# Shaping a nanobody interface against a cold shock domain

An arginine in a surface loop distinguishes this site on a cold shock domain-containing protein from a Chloroflexota bacterium. Beside it, strands display phenylalanines and a histidine, bordered by charged residues. All structures and binding effects described here are computed predictions, not experimental observations.

Target sequence: MLLVSPRSATMLRVVNLPSRTDRATCRSLFGKRLEVPVTTGTIKKVVADRGFGFIAAEDAKEYFFHRGGLDSSLDFDRLTGGERVEFEIEASAKGPRANRVRSA

Starting nanobody: QVQLVETGGGLVQPGGSLKLSCAASGSISSFDAMGWYRQAPGKQRELVATMIPGFEPRSEDSVKGRFTISRDNAKNTVYLQMNSLKPEDTAVYYCNALYAVNPYREYWGQGTQVTVSS

Modelled complex:
Amino acid sequence: MLLVSPRSATMLRVVNLPSRTDRATCRSLFGKRLEVPVTTGTIKKVVADRGFGFIAAEDAKEYFFHRGGLDSSLDFDRLTGGERVEFEIEASAKGPRANRVRSA
Amino acid sequence: QVQLVETGGGLVQPGGSLKLSCAASGSISSFDAMGWYRQAPGKQRELVATMIPGFEPRSEDSVKGRFTISRDNAKNTVYLQMNSLKPEDTAVYYCNALYAVNPYREYWGQGTQVTVSS
Repeated sequence: MLLVSPRSATMLRVVNLPSRTDRATCRSLFGKRLEVPVTTGTIKKVVADRGFGFIAAEDAKEYFFHRGGLDSSLDFDRLTGGERVEFEIEASAKGPRANRVRSA
Repeated sequence: QVQLVETGGGLVQPGGSLKLSCAASGSISSFDAMGWYRQAPGKQRELVATMIPGFEPRSEDSVKGRFTISRDNAKNTVYLQMNSLKPEDTAVYYCNALYAVNPYREYWGQGTQVTVSS
């Protein structure tokens, strides 16, 4: 009975480490940095003359980023689209935005 | 689907002023960026001014000090105040908006003509 290929792997769960927060890298109560939500994606659009762009993330959403939100591993003026990145989702008055964007 | 409609263009003498309006059919508070572009006959469309929520509005060097972008969220309208108009400002002016909704989207109005001539 070879149904659904994804099911057999027990979907996402089986060996996916759902969340062990501890897969998280740190905890505030011990002097370590707090874990923040980190997402992976690909830069989809760069609006070079206006200093921003959009990332197509693996969570199936797209996120705005400003050039000021890039980590030192990236140079906005060298972005062309297609770069794999990791980033933190930051709340803003307009809604969630990508920040601390870095090369993955 | 968001629609953008520009109004306020027209014929004006050098040194005059116009205020363009861009009415949106949806809430402009959801846009990640709003802007004005212009295209003169035979030329490429060029950015004139941009507004990114959370950052200072910006006018491009060719119109610095003369054009100012602004918005009124309650009216879902973006404006371009154009002062000290010159013949080289003659163009079709387009409103633009971008936002990440899934997928990323970019919207353009149909344009409004501005003619600066004696």

Numbering is sequential along each chain. Initially, target Arg50 hydrogen-bonds to binder Thr50, Asn96 and the Met34 backbone, while all three binding loops, CDR1 to CDR3, meet the phenylalanines. Each candidate derives from the best design so far, the parent, which is replaced only when a candidate improves on it.

## 1. D32E and P103Y

D32E in CDR1 with P103Y in CDR3 is predicted to diminish binding. The longer Glu32 keeps target Phe64 but leaves Phe54, and its salt bridge moves from Lys94 to Arg97. Binder Tyr103, like the proline, hardly engages. Binder Leu98 also loses target Phe54, so poorer coverage of that ring may be responsible.

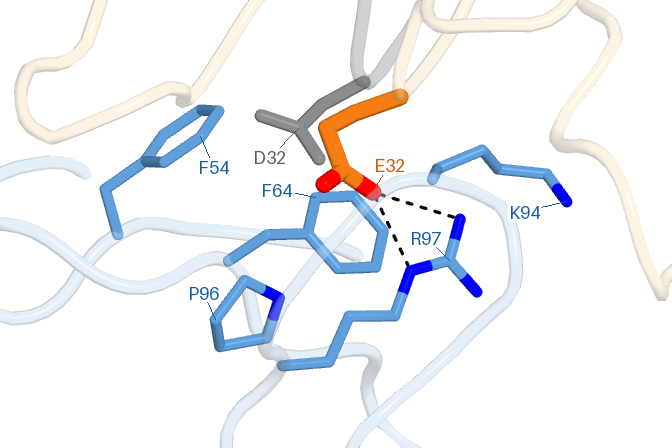
D32E, with the old side chain gray, the new one orange, and target residues including Phe54, Phe64, Lys94 and Arg97 blue. In every panel, a dashed line is a polar contact in that particular model; a bond that most other predictions lack is treated as absent in the text.

## 2. P53D and L98F

P53D in CDR2 with L98F in CDR3 is predicted to boost binding. Asp53 retains a backbone hydrogen bond to target Arg97 and adds salt bridges to Lys94 and Arg97, although binder Asp32 loses its Lys94 bridge and Phe54 contact. The larger Phe98 extends the leucine's packing from target Phe52 and Phe54 to Val47 and Arg50. Charge pairing and fuller packing could each contribute, and both swaps enter the parent.

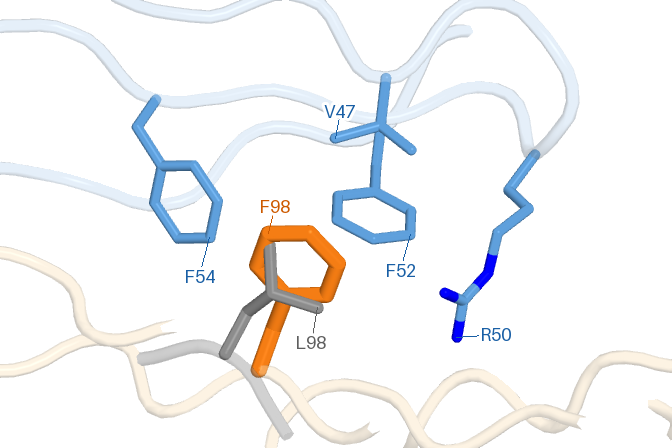
L98F among target Val47, Arg50, Phe52 and Phe54.

## 3. F55Y and P103E

The candidate carrying F55Y and P103E is expected to be a stronger binder and becomes the parent. In CDR2, Tyr55 rests against target His66 as the phenylalanine did. Glu103 lies against target Glu62, which the proline only grazed, and binder Asn102 gains a backbone-to-backbone hydrogen bond with Glu62. This bond may outweigh the contacts lost with target Asp49 and Lys61.

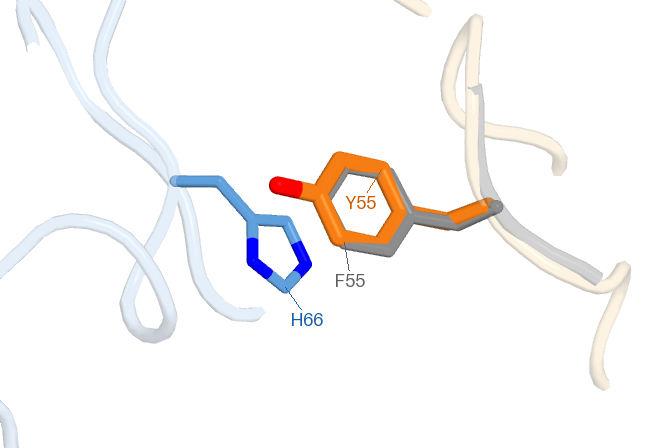
F55Y beside target His66.

## 4. G35D and A100W

Together, G35D and A100W are predicted to diminish binding sharply. In the parent, CDR1 Gly35 brushes target Arg50, while CDR3 Ala100 sits on target Phe54 and bonds through its backbone to Lys94. The candidate cannot be placed reliably, so crowding at these small residues is only a conjecture.

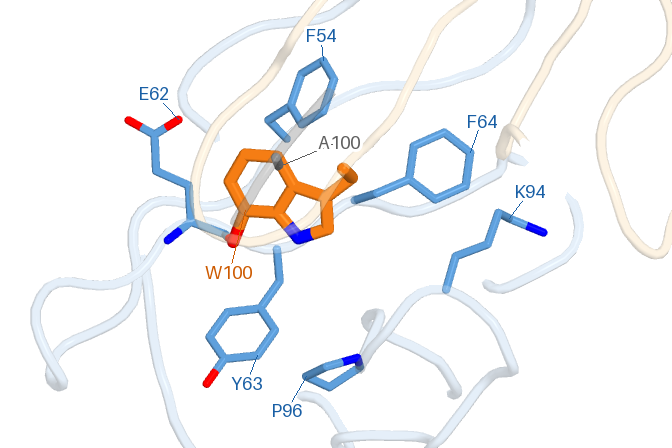
A100W near target Phe54, Glu62, Phe64 and Lys94.

## 5. I52D and Y104K

With I52D and Y104K, the nanobody is expected to be a much weaker binder. In CDR2, Ile52 contacts target Phe52, Phe64 and His66; aspartate hydrogen-bonds to the histidine but gives up Phe64. In CDR3, Tyr104 lies against target Lys44, Lys45 and Phe54, whereas lysine finds no lasting partner. Both charges seem poorly suited, one among aromatic rings and the other near like charges.

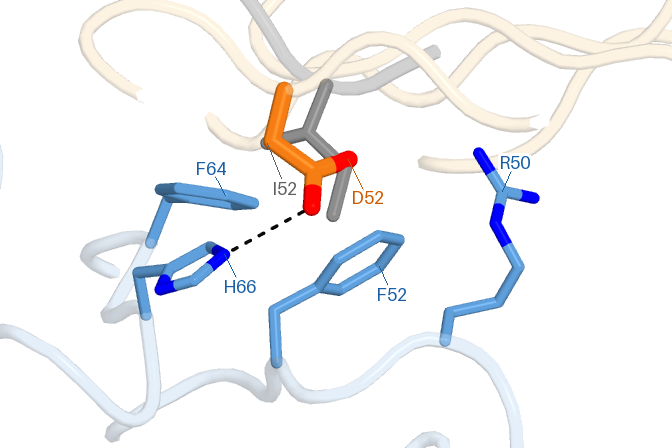
I52D with target Arg50, Phe52, Phe64 and His66.

## 6. Y55D and E106I

Combining Y55D with E106I is predicted to diminish binding greatly. Asp55 replaces ring packing against target His66 with a hydrogen bond, while CDR3 position 106 only skims target Lys45 before and after. The lost packing is the more visible explanation, though the swaps are not tested separately.

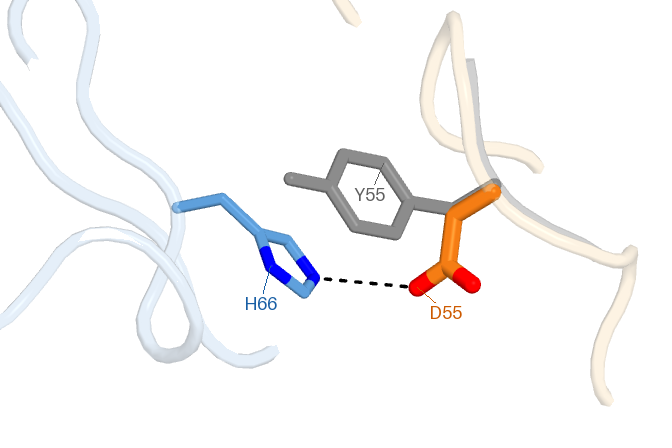
Y55D beside target His66.

## 7. D53H and E106G

D53H and E106G yield what is expected to be a far weaker binder. Histidine removes the negative charge that pairs Asp53 with target Arg97, and glycine may loosen CDR3 where Glu106 grazes target Lys45. No dependable complex emerges to support either explanation.

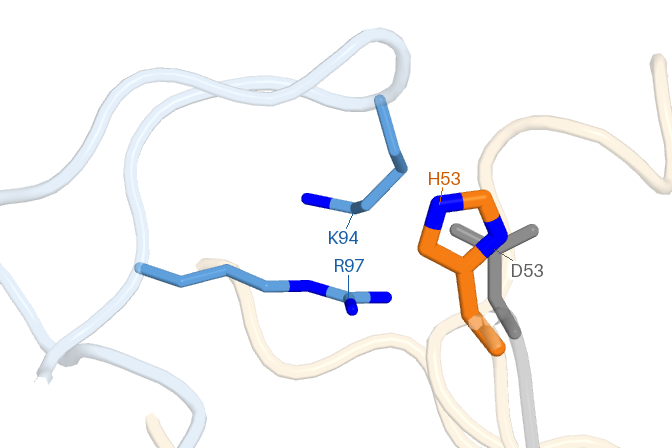
D53H laid onto the parent's pose, with target Lys94 and Arg97.

## 8. V101G and E103P

The CDR3 swaps V101G and E103P are predicted to boost binding, and both are carried forward. Gly101, like the valine, scarcely meets target Glu62, and restoring Pro103 gives up packing there. Between them, binder Asn102 regains target Lys61 and now bonds to the Glu62 backbone through its side chain. The benefit may come from altered loop geometry or from removing an acid beside Glu62.

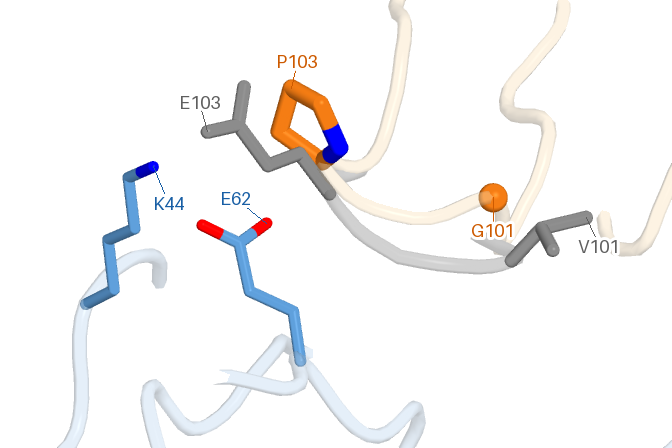
E103P and V101G near target Lys44 and Glu62.

## 9. G101F and Y104D

Introducing G101F and Y104D is predicted to diminish binding severely. The nanobody shifts, and Phe101 reaches target Phe64 and Lys94, but Asp104 keeps neither the tyrosine's packing nor its backbone bond to target Glu62. Binder Asn102 also releases Lys61 and Glu62. The new aromatic contact apparently cannot compensate.

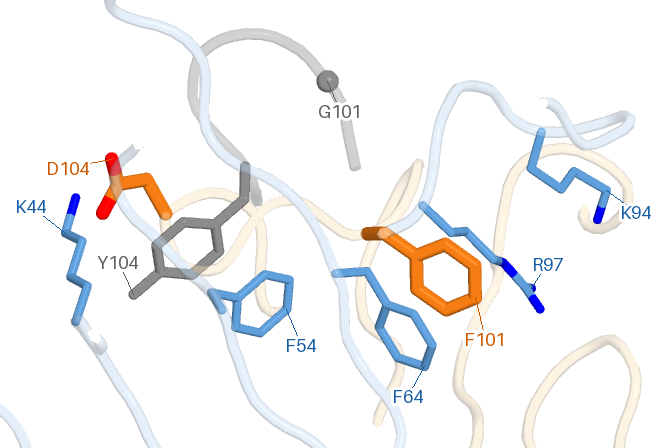
Y104D and G101F with target Lys44, Phe54, Phe64 and Lys94, the parent laid onto the new pose.

## 10. S30F and I52A

The S30F and I52A candidate is expected to be a much weaker binder. It lacks the CDR1 hydroxyl that bonds to target Lys94, and alanine offers less bulk than isoleucine to cover target Phe52, Phe64 and His66. Either loss could matter, but the bound arrangement is too uncertain to interpret.

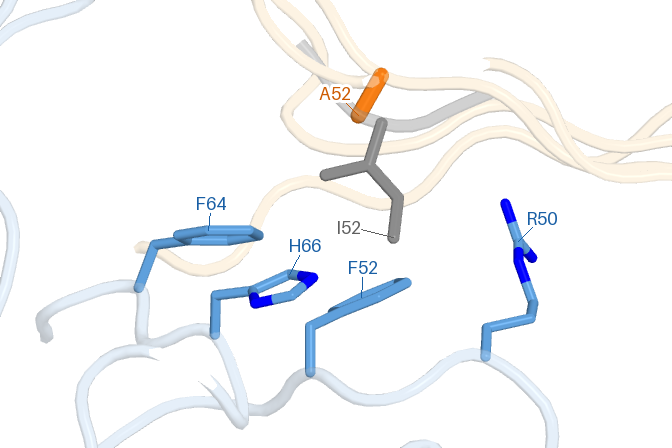
I52A laid onto the parent's pose, with target Phe52, Phe64 and His66.

## 11. Y104F and E106P

Y104F paired with E106P is predicted to diminish binding substantially. Phe104 keeps target Lys44 and Lys45 but loses Phe54 and the backbone bond to Glu62, and binder Asn102 disengages from Lys61 and Glu62. Pro106 makes no stable contact. The missing hydroxyl, the proline's constrained backbone, or both may unsettle CDR3.

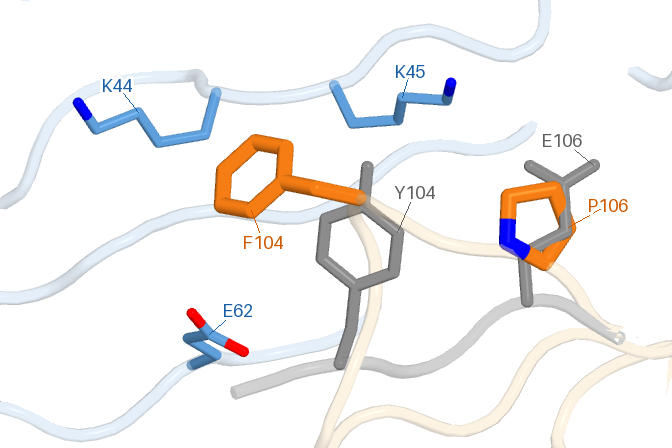
Y104F and E106P with target Lys44, Lys45 and Glu62, the parent laid onto the new pose.

## 12. D53P and Y104G

A nanobody bearing D53P and Y104G is expected to be a far weaker binder. Pro53 preserves packing against target Lys94 and the backbone bond to Arg97, but the salt bridges from binder positions 53 and 32 to Arg97 disappear. Gly104 has no side chain to cover target Lys44, Lys45 and Phe54, so two parts of the interface probably suffer together.

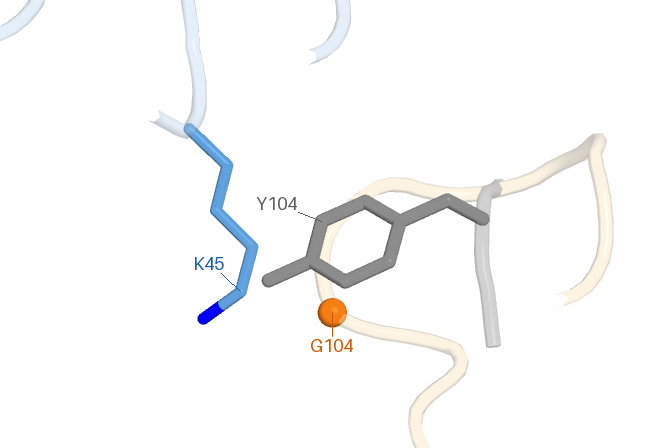
Y104G near target Lys45, the parent laid onto the new pose.

## 13. Y55N and N102D

Y55N and N102D are jointly predicted to diminish binding greatly. Asn55 still meets target His66, though without an aromatic face. Asp102 stays against target Lys61 but lacks the amide that donates a hydrogen bond to the Glu62 backbone, and its charge probably repels that glutamate.

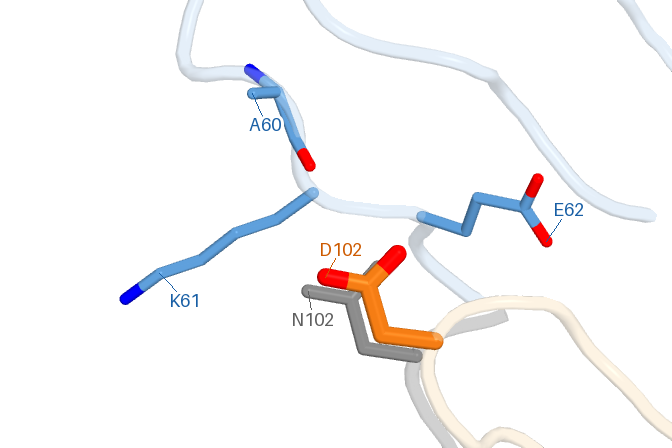
N102D beside target Ala60, Lys61 and Glu62.

## 14. N96W and G101M

With N96W and G101M in CDR3, a much weaker binder is expected. Tryptophan replaces a compact hydrogen-bond partner of target Arg50, and methionine adds bulk near target Glu62. Disruption around the arginine is plausible, but there is no trustworthy placement to show it.

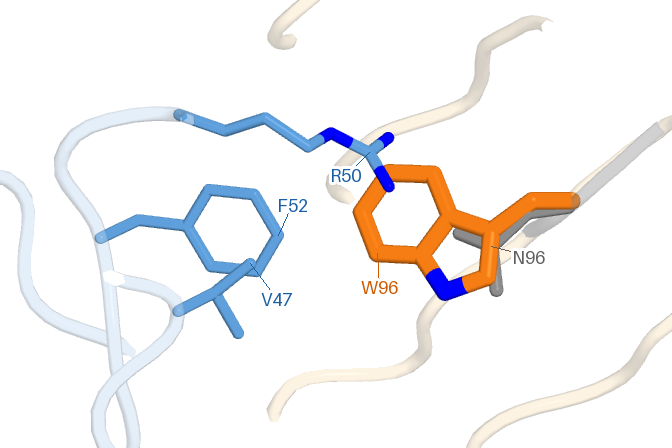
N96W laid onto the parent's pose, with target Val47, Arg50 and Phe52.

## 15. D32G and G35N

The CDR1 swaps D32G and G35N are predicted to diminish binding sharply. Glycine removes a side chain that contacts target Phe64 and Lys94 and pairs with Arg97, while Asn35 might crowd target Arg50. These inferences rest on the parent, since the candidate's orientation is unresolved.

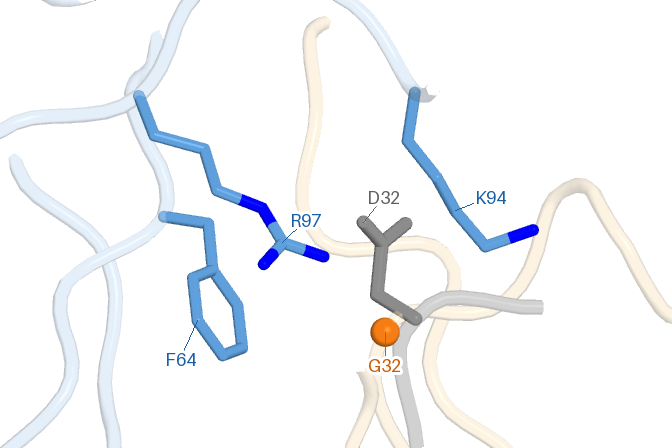
D32G laid onto the parent's pose, with target Phe64, Lys94 and Arg97.

## 16. I52N and D53E

I52N with D53E is expected to give a weaker binder. Asn52 gains hydrogen bonds to target His66 and the Arg50 backbone but loses Phe64. Glu53 keeps its backbone bond to target Arg97 without the salt bridge, suggesting that side-chain length matters alongside charge.

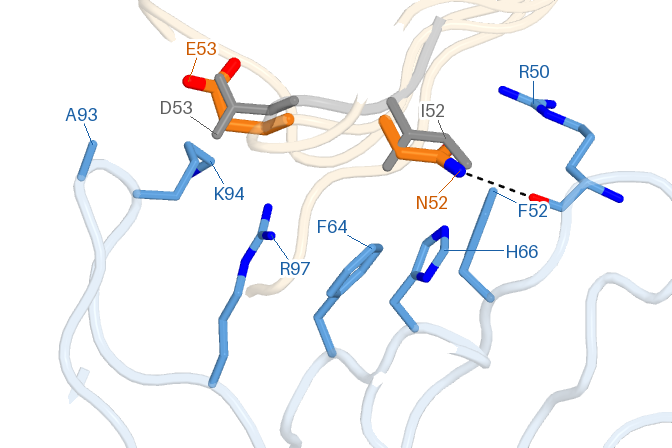
I52N and D53E among target Arg50, Phe52, Phe64, His66, Lys94 and Arg97.

## What the predictions favor

Candidate 8 is the best design overall and is expected to be a much stronger binder than the starting nanobody. It carries P53D, F55Y, L98F and V101G, and its interface is modelled with confidence.

Final sequence: QVQLVETGGGLVQPGGSLKLSCAASGSISSFDAMGWYRQAPGKQRELVATMIDGYEPRSEDSVKGRFTISRDNAKNTVYLQMNSLKPEDTAVYYCNAFYAGNPYREYWGQGTQVTVSS

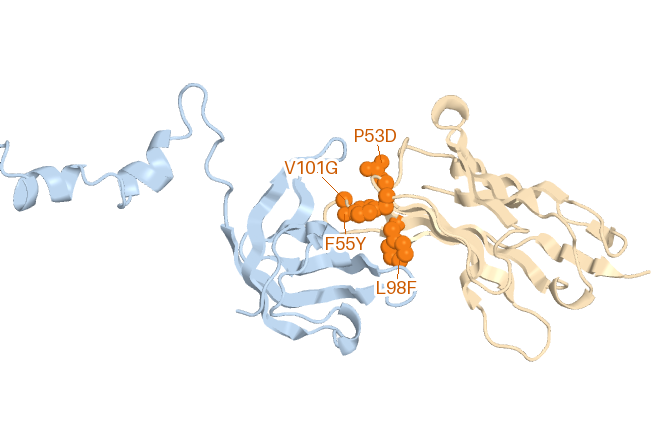
The final complex, with the target pale blue, the binder pale orange and side chains that differ from the start as orange spheres.

Because swaps come in pairs, preferences at single positions remain inferences. The predictions favor nonpolar cover for the target's aromatic surface: binder Ile52 on Phe52, Phe64 and His66, binder Phe98 on Val47, Phe52 and Phe54, and binder Tyr55 on His66. Binder Tyr104 extends that cover from Phe54 to Lys44 and Lys45.

Around this core, they favor short acids at binder positions 32 and 53 facing target Arg97, compact hydrogen-bond partners at 50 and 96 for target Arg50, and a neutral amide at 102 for the target's Glu62 backbone. They disfavor enlarging binder Gly35, Ala100 or Gly101, replacing Tyr104, placing an acid at 102, and exchanging the packing at binder positions 52 and 55 for small polar side chains, even when new hydrogen bonds form.